The target is ESX-1 secretion-associated protein from Mycobacteroides, and the sequence used here may be only one domain of it. The binder is a minibinder of 86 residues.

Target sequence: MTDLLLQVDPEALLSFAQQLEGRADDLEAGLAAQRMKVESVVARAGSMYTKDGRVSPVFKPMGSAVDKALDKAEENVSALTKTLRNDAELLREFVAAHEEAERRAVDGWEAGELQVKPRGAVA

Starting binder sequence: SNLMLELMSVFLFVLLQSDSEEEAKDSAGKFKRFVQAFKEDFPDESSERSAELFQELLKKLRGSDFSDAKRRMVKALAKIERILEQ

This is the structural model for those sequences.
């Protein structure tokens, strides 16, 4: 039973590869959205305090921590998206190799058939 | 307004990026000091809803297992973001 899910359908493997790339795109879009939110929030909070005309010692350590967290998140997302896209590429390569192997097997049978009898009866 | 809630989501995001329990505790201390200073300077931007979410955030940090705390913080962040989208 389990073997039928993995052996039967190259089109399912290509669909899964597309899903992996879609997940990678979603992660990148999510990170971009998160960066915009974080930068907007920090800027608004800093702007409120700067109306006072003073640099808050509280905001500077927080800004540094936020920048570091964004860098780590970008590294993590980049590693994940690279893995997802590499896996999608490997799935496509596997399907292509499988289809080429089947094509060569079919060509071998057709070449043997042509050697044995004429094709004139096939429209 | 939602600015304090948005700041809490940013700080939760910062905590989630911590490499160790020690780094997370250091960031949480900075977050607490920031929240106190912000409440004093901008009391109208603080609300009972933000106080409730702050307590929920502190609950997510509780526990002896840093991996479990991170999983709980992911859920807390998703909840805060859903509230902010309303």
């Amino acid at each position: 039973m389990t073997d039928l899910l993995l052996q039967v359908d190259p089109e399912a493997l290509l669909s899964f590869a597309q899903q992996l790339e879609g997940r990678a795109d979603d992660l990148e879009a999510g990170l971009a959205a998160q960066r915009m939110k974080v930068e907007s929030v920090v800027a608004r909070a800093g702007s409120m305090y700067t109306k006072d005309g003073r640099v808050s010692p509280v905001f500077k350590p927080m800004g540094s921590a936020v920048d570091k967290a964004l860098d780590k998140a970008e590294e993590n997302v980049s590693a994940l998206t690279k893995t997802l896209r590499n896996d999608a590429e490997l799935l496509r390569e596997f399907v292509a190799a499988h289809e080429e192997a089947e094509r060569r097997a079919v060509d071998g049978w057709e070449a043997g058939e042509l050697q044995v009898k004429p094709r004139g009866a096939v429209a | 307004s939602n600015l304090m809630l948005e700041l809490m989501s940013v700080f939760l995001f910062v905590l989630l990026q911590s490499d160790s329990e020690e780094e997370a505790k250091d960031s949480a201390g900075k977050f607490k000091r920031f929240v106190q200073a912000f409440k004093e300077d901008f009391p109208d931007e603080s609300s009972e809803r933000s106080a409730e979410l702050f307590q929920e955030l502190l609950k997510k940090l509780r526990g002896s297992d840093f991996s479990d705390a991170k999983r709980r913080m992911v859920k807390a962040l998703a909840k805060i973001e859903r509230i902010l989208e309303q």

Every structure and every effect described below was computed by a structural model; the effects are likely, but none has been verified by experiment.

The first mutant carried two mutations, D19N and F42A, and the thing to know about the pair is that it was predicted to leave the interaction with the target alone. In the starting design, binder Asp19, in a loop, formed a salt bridge with target Lys72, while binder Phe42, in another loop, packed against target Met48 and Tyr49. Asn19 kept only a glancing contact with Lys72, and Ala42 had no lasting contact at all. Asparagine has no charge to pair with lysine, so the salt bridge had to go. Elsewhere, binder Val10 reached target Val66, Lys30 reached Pro61 and Phe31 reached Met62, which may have offset the losses. The starting design remained the parent.

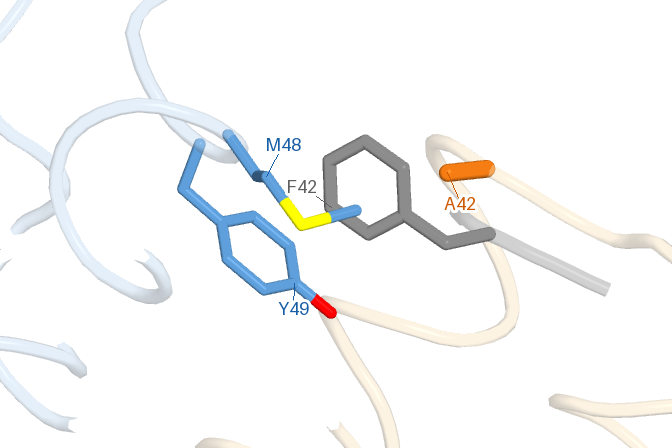
Close-up of F42A, with the old side chain in gray, the new one in orange and target residues Met48 and Tyr49 in blue. Each close-up shows one of several predicted models, with close polar atoms joined by dashes; the text follows the consensus of the predictions, so the two can differ.

F13D, made on the starting design, was predicted to make binding much weaker. Phe13 sits on helix 1 of the binder, where it packed against target Gln34, Ala69, Leu70 and Ala73. With Asp13 the model could no longer place the binder on the target with any confidence, so there are no new contacts to compare. The likely reason is that a small, charged side chain cannot replace a large aromatic one on a mostly nonpolar patch. The parent was unchanged.

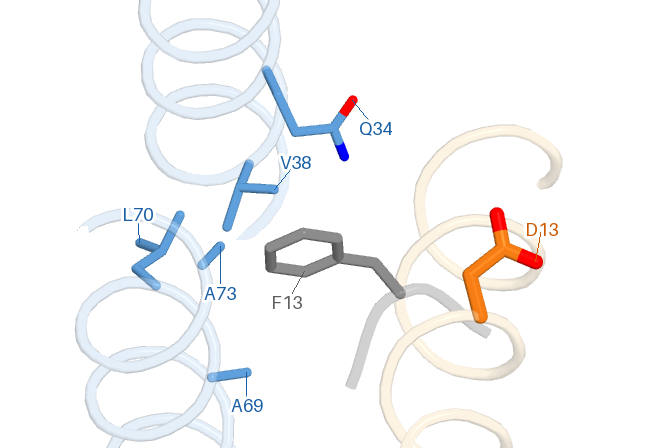
Close-up of F13D, with the mutant laid onto the parent's pose, near target residues Gln34, Val38, Ala69, Leu70 and Ala73.

Given V14W, again on the starting design, the model would expect binding that is greatly diminished. Val14 is the next residue along helix 1, and it packed against target Ala65, Val66 and Ala69. Once it became tryptophan, the model lost confidence in how the two proteins fit together. Tryptophan is as nonpolar as this patch could ask for, so size is the more probable problem: the space that held a valine may be too tight for it. The starting design stayed the parent.

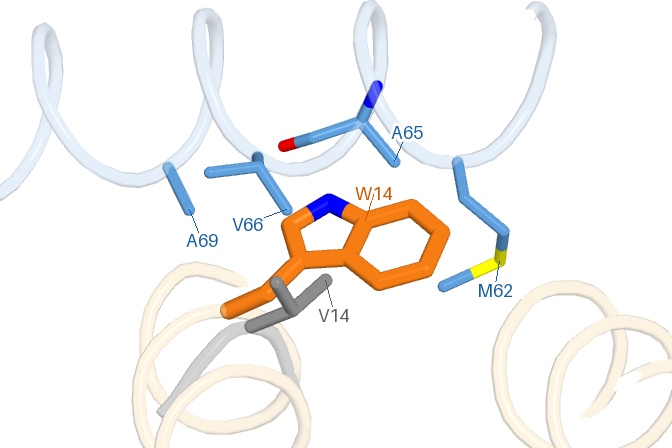
Close-up of V14W, with the mutant laid onto the parent's pose, near target residues Met62, Ala65, Val66 and Ala69.

Judged against the starting design, A37H was predicted to confer improved binding to the target. Residue 37 lies on helix 2 of the binder. Ala37 only grazed target Val58, whereas His37 packed against it, probably because the larger side chain can cover more of the valine. Val10, Lys30 and Phe31 also picked up contacts with target Val66, Pro61 and Met62, and Phe11 lost its own contact with Met62. Those same shifts had appeared in the D19N and F42A mutant without any predicted gain, so they are unlikely to be the whole explanation. The A37H mutant became the new parent.

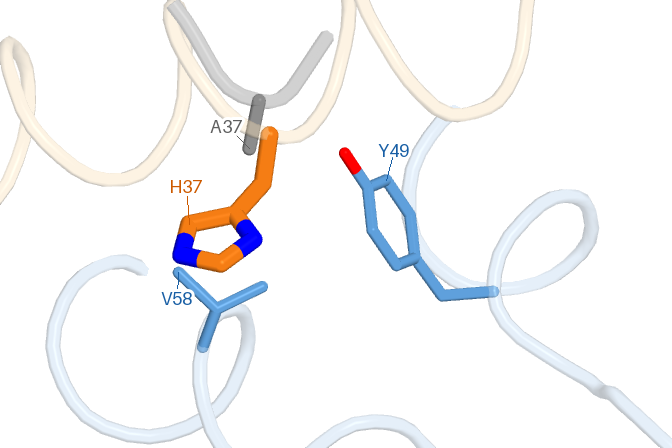
Close-up of A37H, near target residues Tyr49 and Val58.

L3K and E23D, introduced together on the A37H parent, probably impaired binding, and by a large margin in the prediction. Leu3, near the start of helix 1, had packed against target Met48; Lys3 had no lasting contact. Glu23, on helix 2, had formed a salt bridge with target Lys72; Asp23 did not, perhaps because its side chain is shorter, although the charge is the same. Binder Phe42 also lost target Tyr49, and Glu45 lost Met48. The two mutations were not separated, so the damage cannot be assigned to either one. The A37H mutant remained the parent.

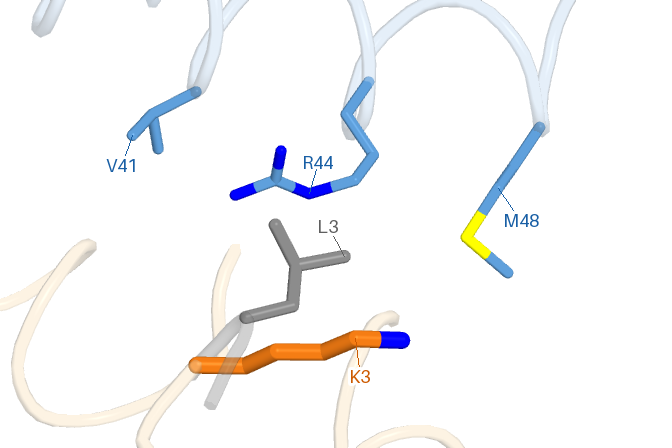
Close-up of L3K, near target residues Val41, Arg44 and Met48.

The next mutant combined V10F and F13Q, and the thing to know about this pair is that it was predicted to weaken the interaction with the target severely. Both residues are on helix 1. Val10 had packed against target Val38, Val41 and Val66, and Phe13 against Gln34, Ala69, Leu70 and Ala73. The model found no reliable placement for the mutant. Glutamine is polar and lacks an aromatic ring, which fits the poor result already predicted for aspartate at position 13, but the part played by V10F remains unknown. The parent did not change.

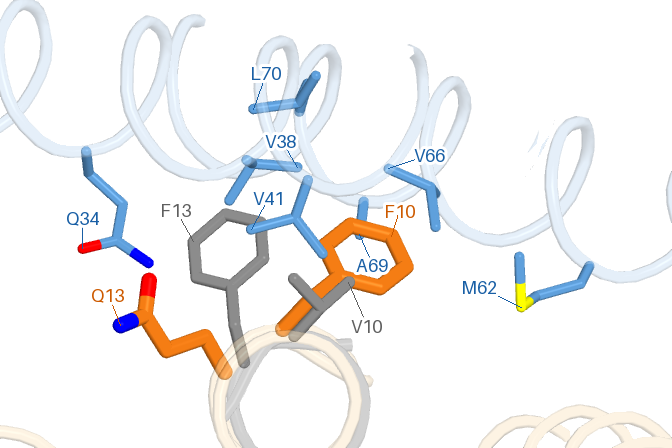
Close-up of V10F and F13Q, with the mutant laid onto the parent's pose, near target residues Gln34, Val38, Val41, Met62, Val66, Ala69 and Leu70.

H37Y, a second look at position 37, was predicted to make binding no different from that of the A37H parent. Tyr37 packed against target Val58 just as His37 had. Leu3 lost its contact with target Met48 and Leu7 lost Met62, yet the prediction barely moved. Both side chains are aromatic rings with some polar character, and that may be all this spot requires. The parent kept His37.

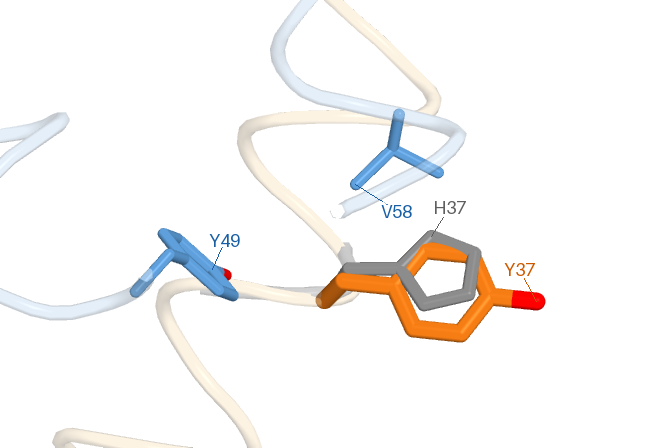
Close-up of H37Y, near target residues Tyr49 and Val58.

Given L3F and F34Y together, the model would expect binding that is improved over the A37H parent. On helix 1, Leu3 had touched only target Met48, while Phe3 packed against Arg44, Ala45 and Met48; a bigger nonpolar side chain can simply cover more surface. On helix 2, Phe34 had packed against target Tyr49, Phe59 and Met62. Tyr34 kept Phe59 and Met62, exchanged Tyr49 for Ala45 and Val58, and used its side chain to hydrogen-bond to the backbone of Ala45. Glu45 lost its contact with Met48. The gain belongs to the pair, since neither mutation was tried alone. This mutant became the parent.

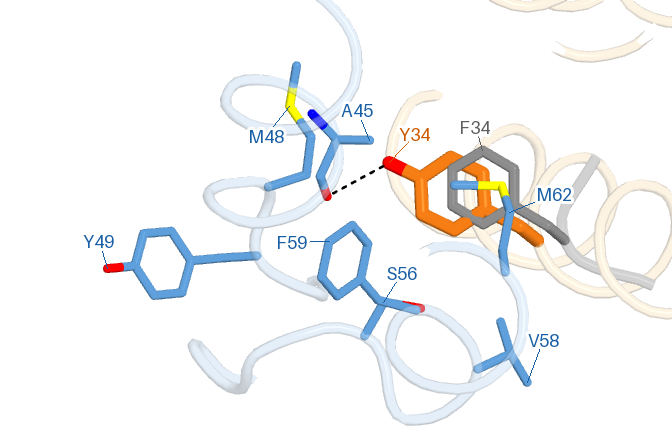
Close-up of F34Y, near target residues Ala45, Met48, Tyr49, Ser56, Val58, Phe59 and Met62.

Judged against that new parent, V10L with L53Q was predicted to confer diminished binding to the target. Leu10 packed against the same target residues as Val10 had: Val38, Val41 and Val66. Residue 53, on helix 3, had no lasting contact with the target either as leucine or as glutamine. The contacts therefore do not explain the loss, and the pair cannot be split into its parts. The parent stayed as it was.

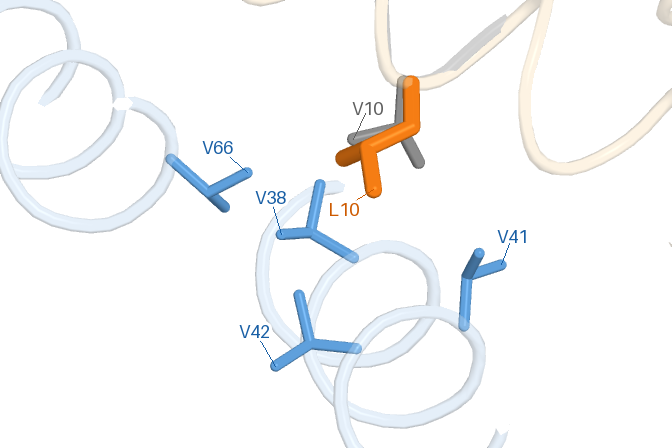
Close-up of V10L, near target residues Val38, Val41, Val42 and Val66.

F13W, alone on the same parent, probably made no difference to binding. Trp13 packed against exactly the target residues that Phe13 had: Gln34, Val38, Ala69, Leu70 and Ala73. Around it, binder Asp19 packed against target Lys72 and Glu81, on helix 4, formed a salt bridge with Lys37, while Val14 lost Ala65 and Gln17 lost Ala73. One large aromatic side chain had replaced another, which may be why so little changed. The parent kept Phe13.

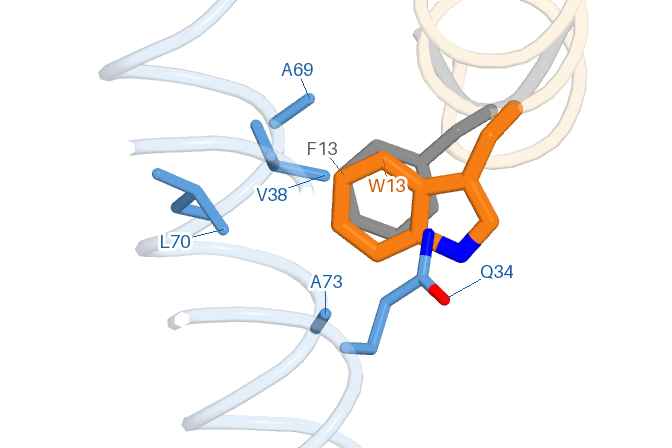
Close-up of F13W, near target residues Gln34, Val38, Ala69, Leu70 and Ala73.

The thing to know about E6W combined with E81L is that the pair was predicted to weaken the interaction with the target drastically. Glu6, on helix 1, had packed against target Val41 and formed a salt bridge with Arg44. Glu81 had only grazed Gln34 and Lys37. The model could not settle on a pose for the mutant. Tryptophan carries no charge to pair with Arg44, which may account for some of the loss, though this mutant alone cannot separate the two mutations. The parent was unchanged.

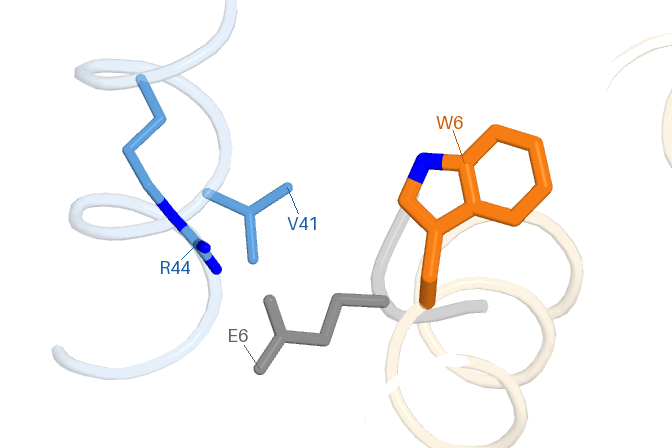
Close-up of E6W in the mutant that also carries E81L, laid onto the parent's pose, near target residues Val41 and Arg44.

E6W came up again with a different partner, R33I, and this pair too was predicted to make binding much weaker. Arg33, on helix 2, had made only slight contact with target Val58. Once more the model had no trustworthy pose to offer. E6W is what the two failed pairs share, so it is the likelier culprit, again perhaps through the lost charge opposite Arg44, but it was never tested alone. The parent still carried Glu6 and Arg33.

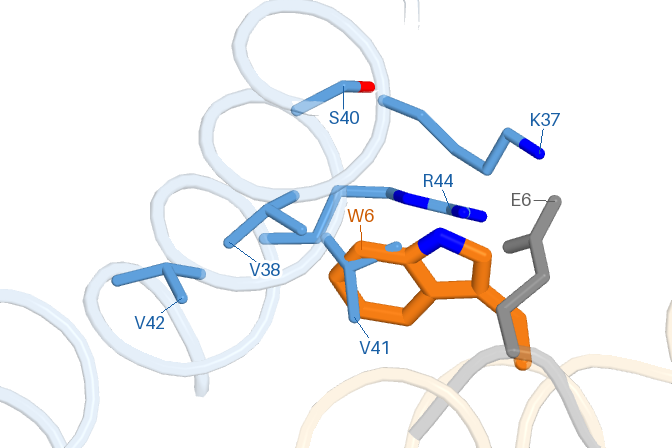
Close-up of E6W in the mutant that also carries R33I, laid onto the parent's pose, near target residues Lys37, Val38, Ser40, Val41, Val42 and Arg44.

Given S27I and E81K, the model would expect binding that is essentially unaltered. Ser27, on helix 2, had brushed against target Ala65, and Glu81 had lightly touched Gln34 and Lys37. Neither Ile27 nor Lys81 held a lasting contact. Lysine reverses the charge facing target Lys37, but there was little contact there to lose, which probably explains the small effect. The parent remained the L3F and F34Y mutant.

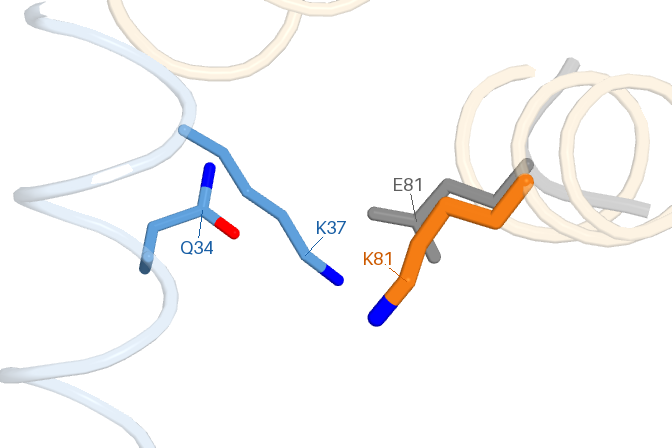
Close-up of E81K, near target residues Gln34 and Lys37.

Judged against the same parent, F13W paired with F38V was predicted to confer improved binding to the target. Trp13 again matched the contacts of Phe13. On helix 2, Phe38 had packed against target Met48, and Val38 packed against Tyr49 instead. Phe3 added Val41 and Tyr49 to its contacts, and Leu7 exchanged Met62 for Ala45, while Val10 lost Val66 and Val14 lost Ala65. Because F13W alone had been neutral on this parent, the gain seems to depend on F38V, either by itself or together with Trp13; the smaller valine may leave more room for its neighbors. This mutant became the parent.

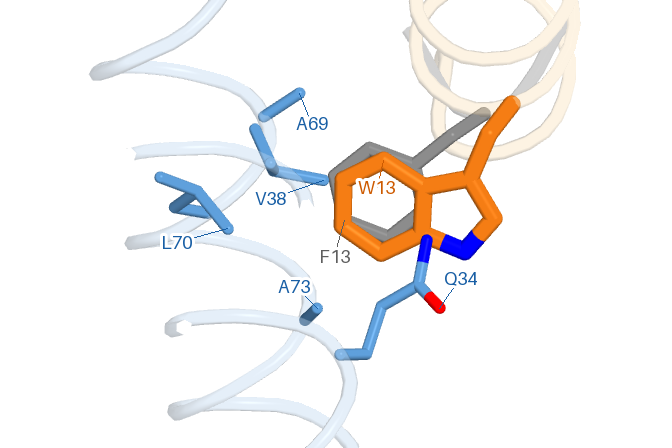
Close-up of F13W in the mutant that also carries F38V, near target residues Gln34, Val38, Ala69, Leu70 and Ala73.

F3L and K30I, together on the new parent, probably impaired binding, with a large predicted loss. Phe3 had packed against target Val41, Arg44, Ala45, Met48 and Tyr49; Leu3, being smaller, held only Arg44 and Met48. On helix 2, Ile30 kept the contact that Lys30 had with Pro61 and added Met62. Phe42 gained Met48, but Phe11 lost Met62 and Phe31 lost Ala65. The shrunken contact at position 3 is the plainest change, but K30I cannot be cleared. The parent was retained.

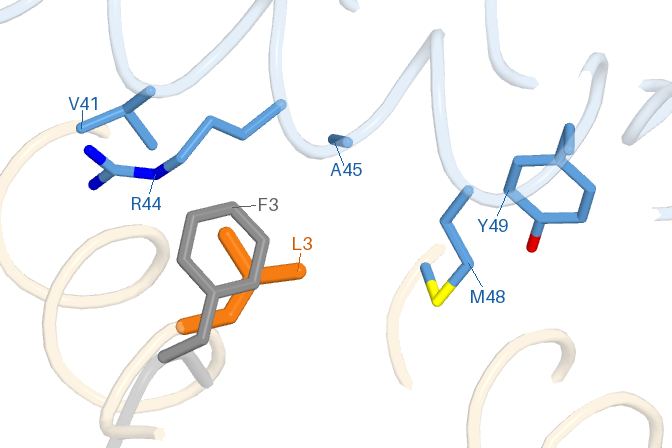
Close-up of F3L, near target residues Val41, Arg44, Ala45, Met48 and Tyr49.

E56A was predicted to make binding no different. Residue 56, on helix 3, had no lasting contact with the target as glutamate and none as alanine. Leu7 exchanged Ala45 for Met62, Phe11 lost Met62 and Phe31 lost Ala65, with no clear predicted cost. A residue this far from the target would not be expected to matter much. The parent kept Glu56.

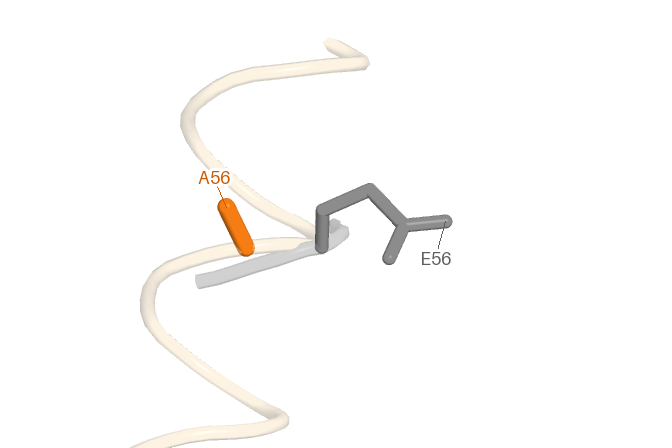
Close-up of E56A, where no target residue is close enough to be drawn.

The overall best was therefore the mutant that brought in F13W and F38V on top of A37H, L3F and F34Y. Its predicted binding was far better than that of the starting design, and the model was confident of its interface.

Final binder sequence: SNFMLELMSVFLWVLLQSDSEEEAKDSAGKFKRYVQHVKEDFPDESSERSAELFQELLKKLRGSDFSDAKRRMVKALAKIERILEQ

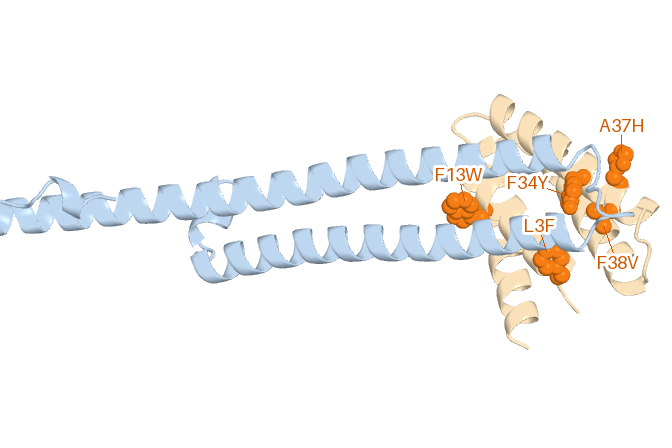
The whole final complex, with the target in pale blue, the binder in pale orange and the side chains that differ from the start as orange spheres.

What the predictions favor for this target is a binder whose first helix lays a nonpolar face along it, with acidic residues placed to meet its basic ones. Position 13 calls for a large aromatic side chain, Phe or Trp, over Gln34, Val38, Ala69, Leu70 and Ala73; Asp there was predicted to be ruinous, and Gln did badly alongside V10F. Position 14 is best left as Val, since Trp was predicted to spoil binding by itself. Val also looks safest at position 10, although Leu and Phe were tried there only with other mutations. Position 3 appears to want a broad nonpolar side chain, with Phe favored over Leu and Lys a poor prospect, but each of those comparisons involved a second mutation.

On helix 2, the predictions favor His or Tyr over Ala at position 37, against Val58. They also favor Tyr at position 34, near Ala45 and Phe59, and Val at position 38, near Tyr49, with the caveat that each arrived with a partner.

For charge, Glu6 opposite Arg44 looks worth keeping, since both mutants that replaced it with Trp were predicted to fail. Glu23 opposite Lys72 deserves caution, because its one replacement came with L3K. By contrast, the starting design was predicted to tolerate losing both the Asp19 salt bridge and the Phe42 packing, and Glu81 opposite Lys37 could become Lys, alongside S27I, at no clear cost. Above all, the predictions advise against putting polar or charged groups on the nonpolar patch under position 13, against forcing bulk into position 14, and against judging a mutation by its contacts alone: V10L with L53Q kept its target contacts and was still predicted to bind less well.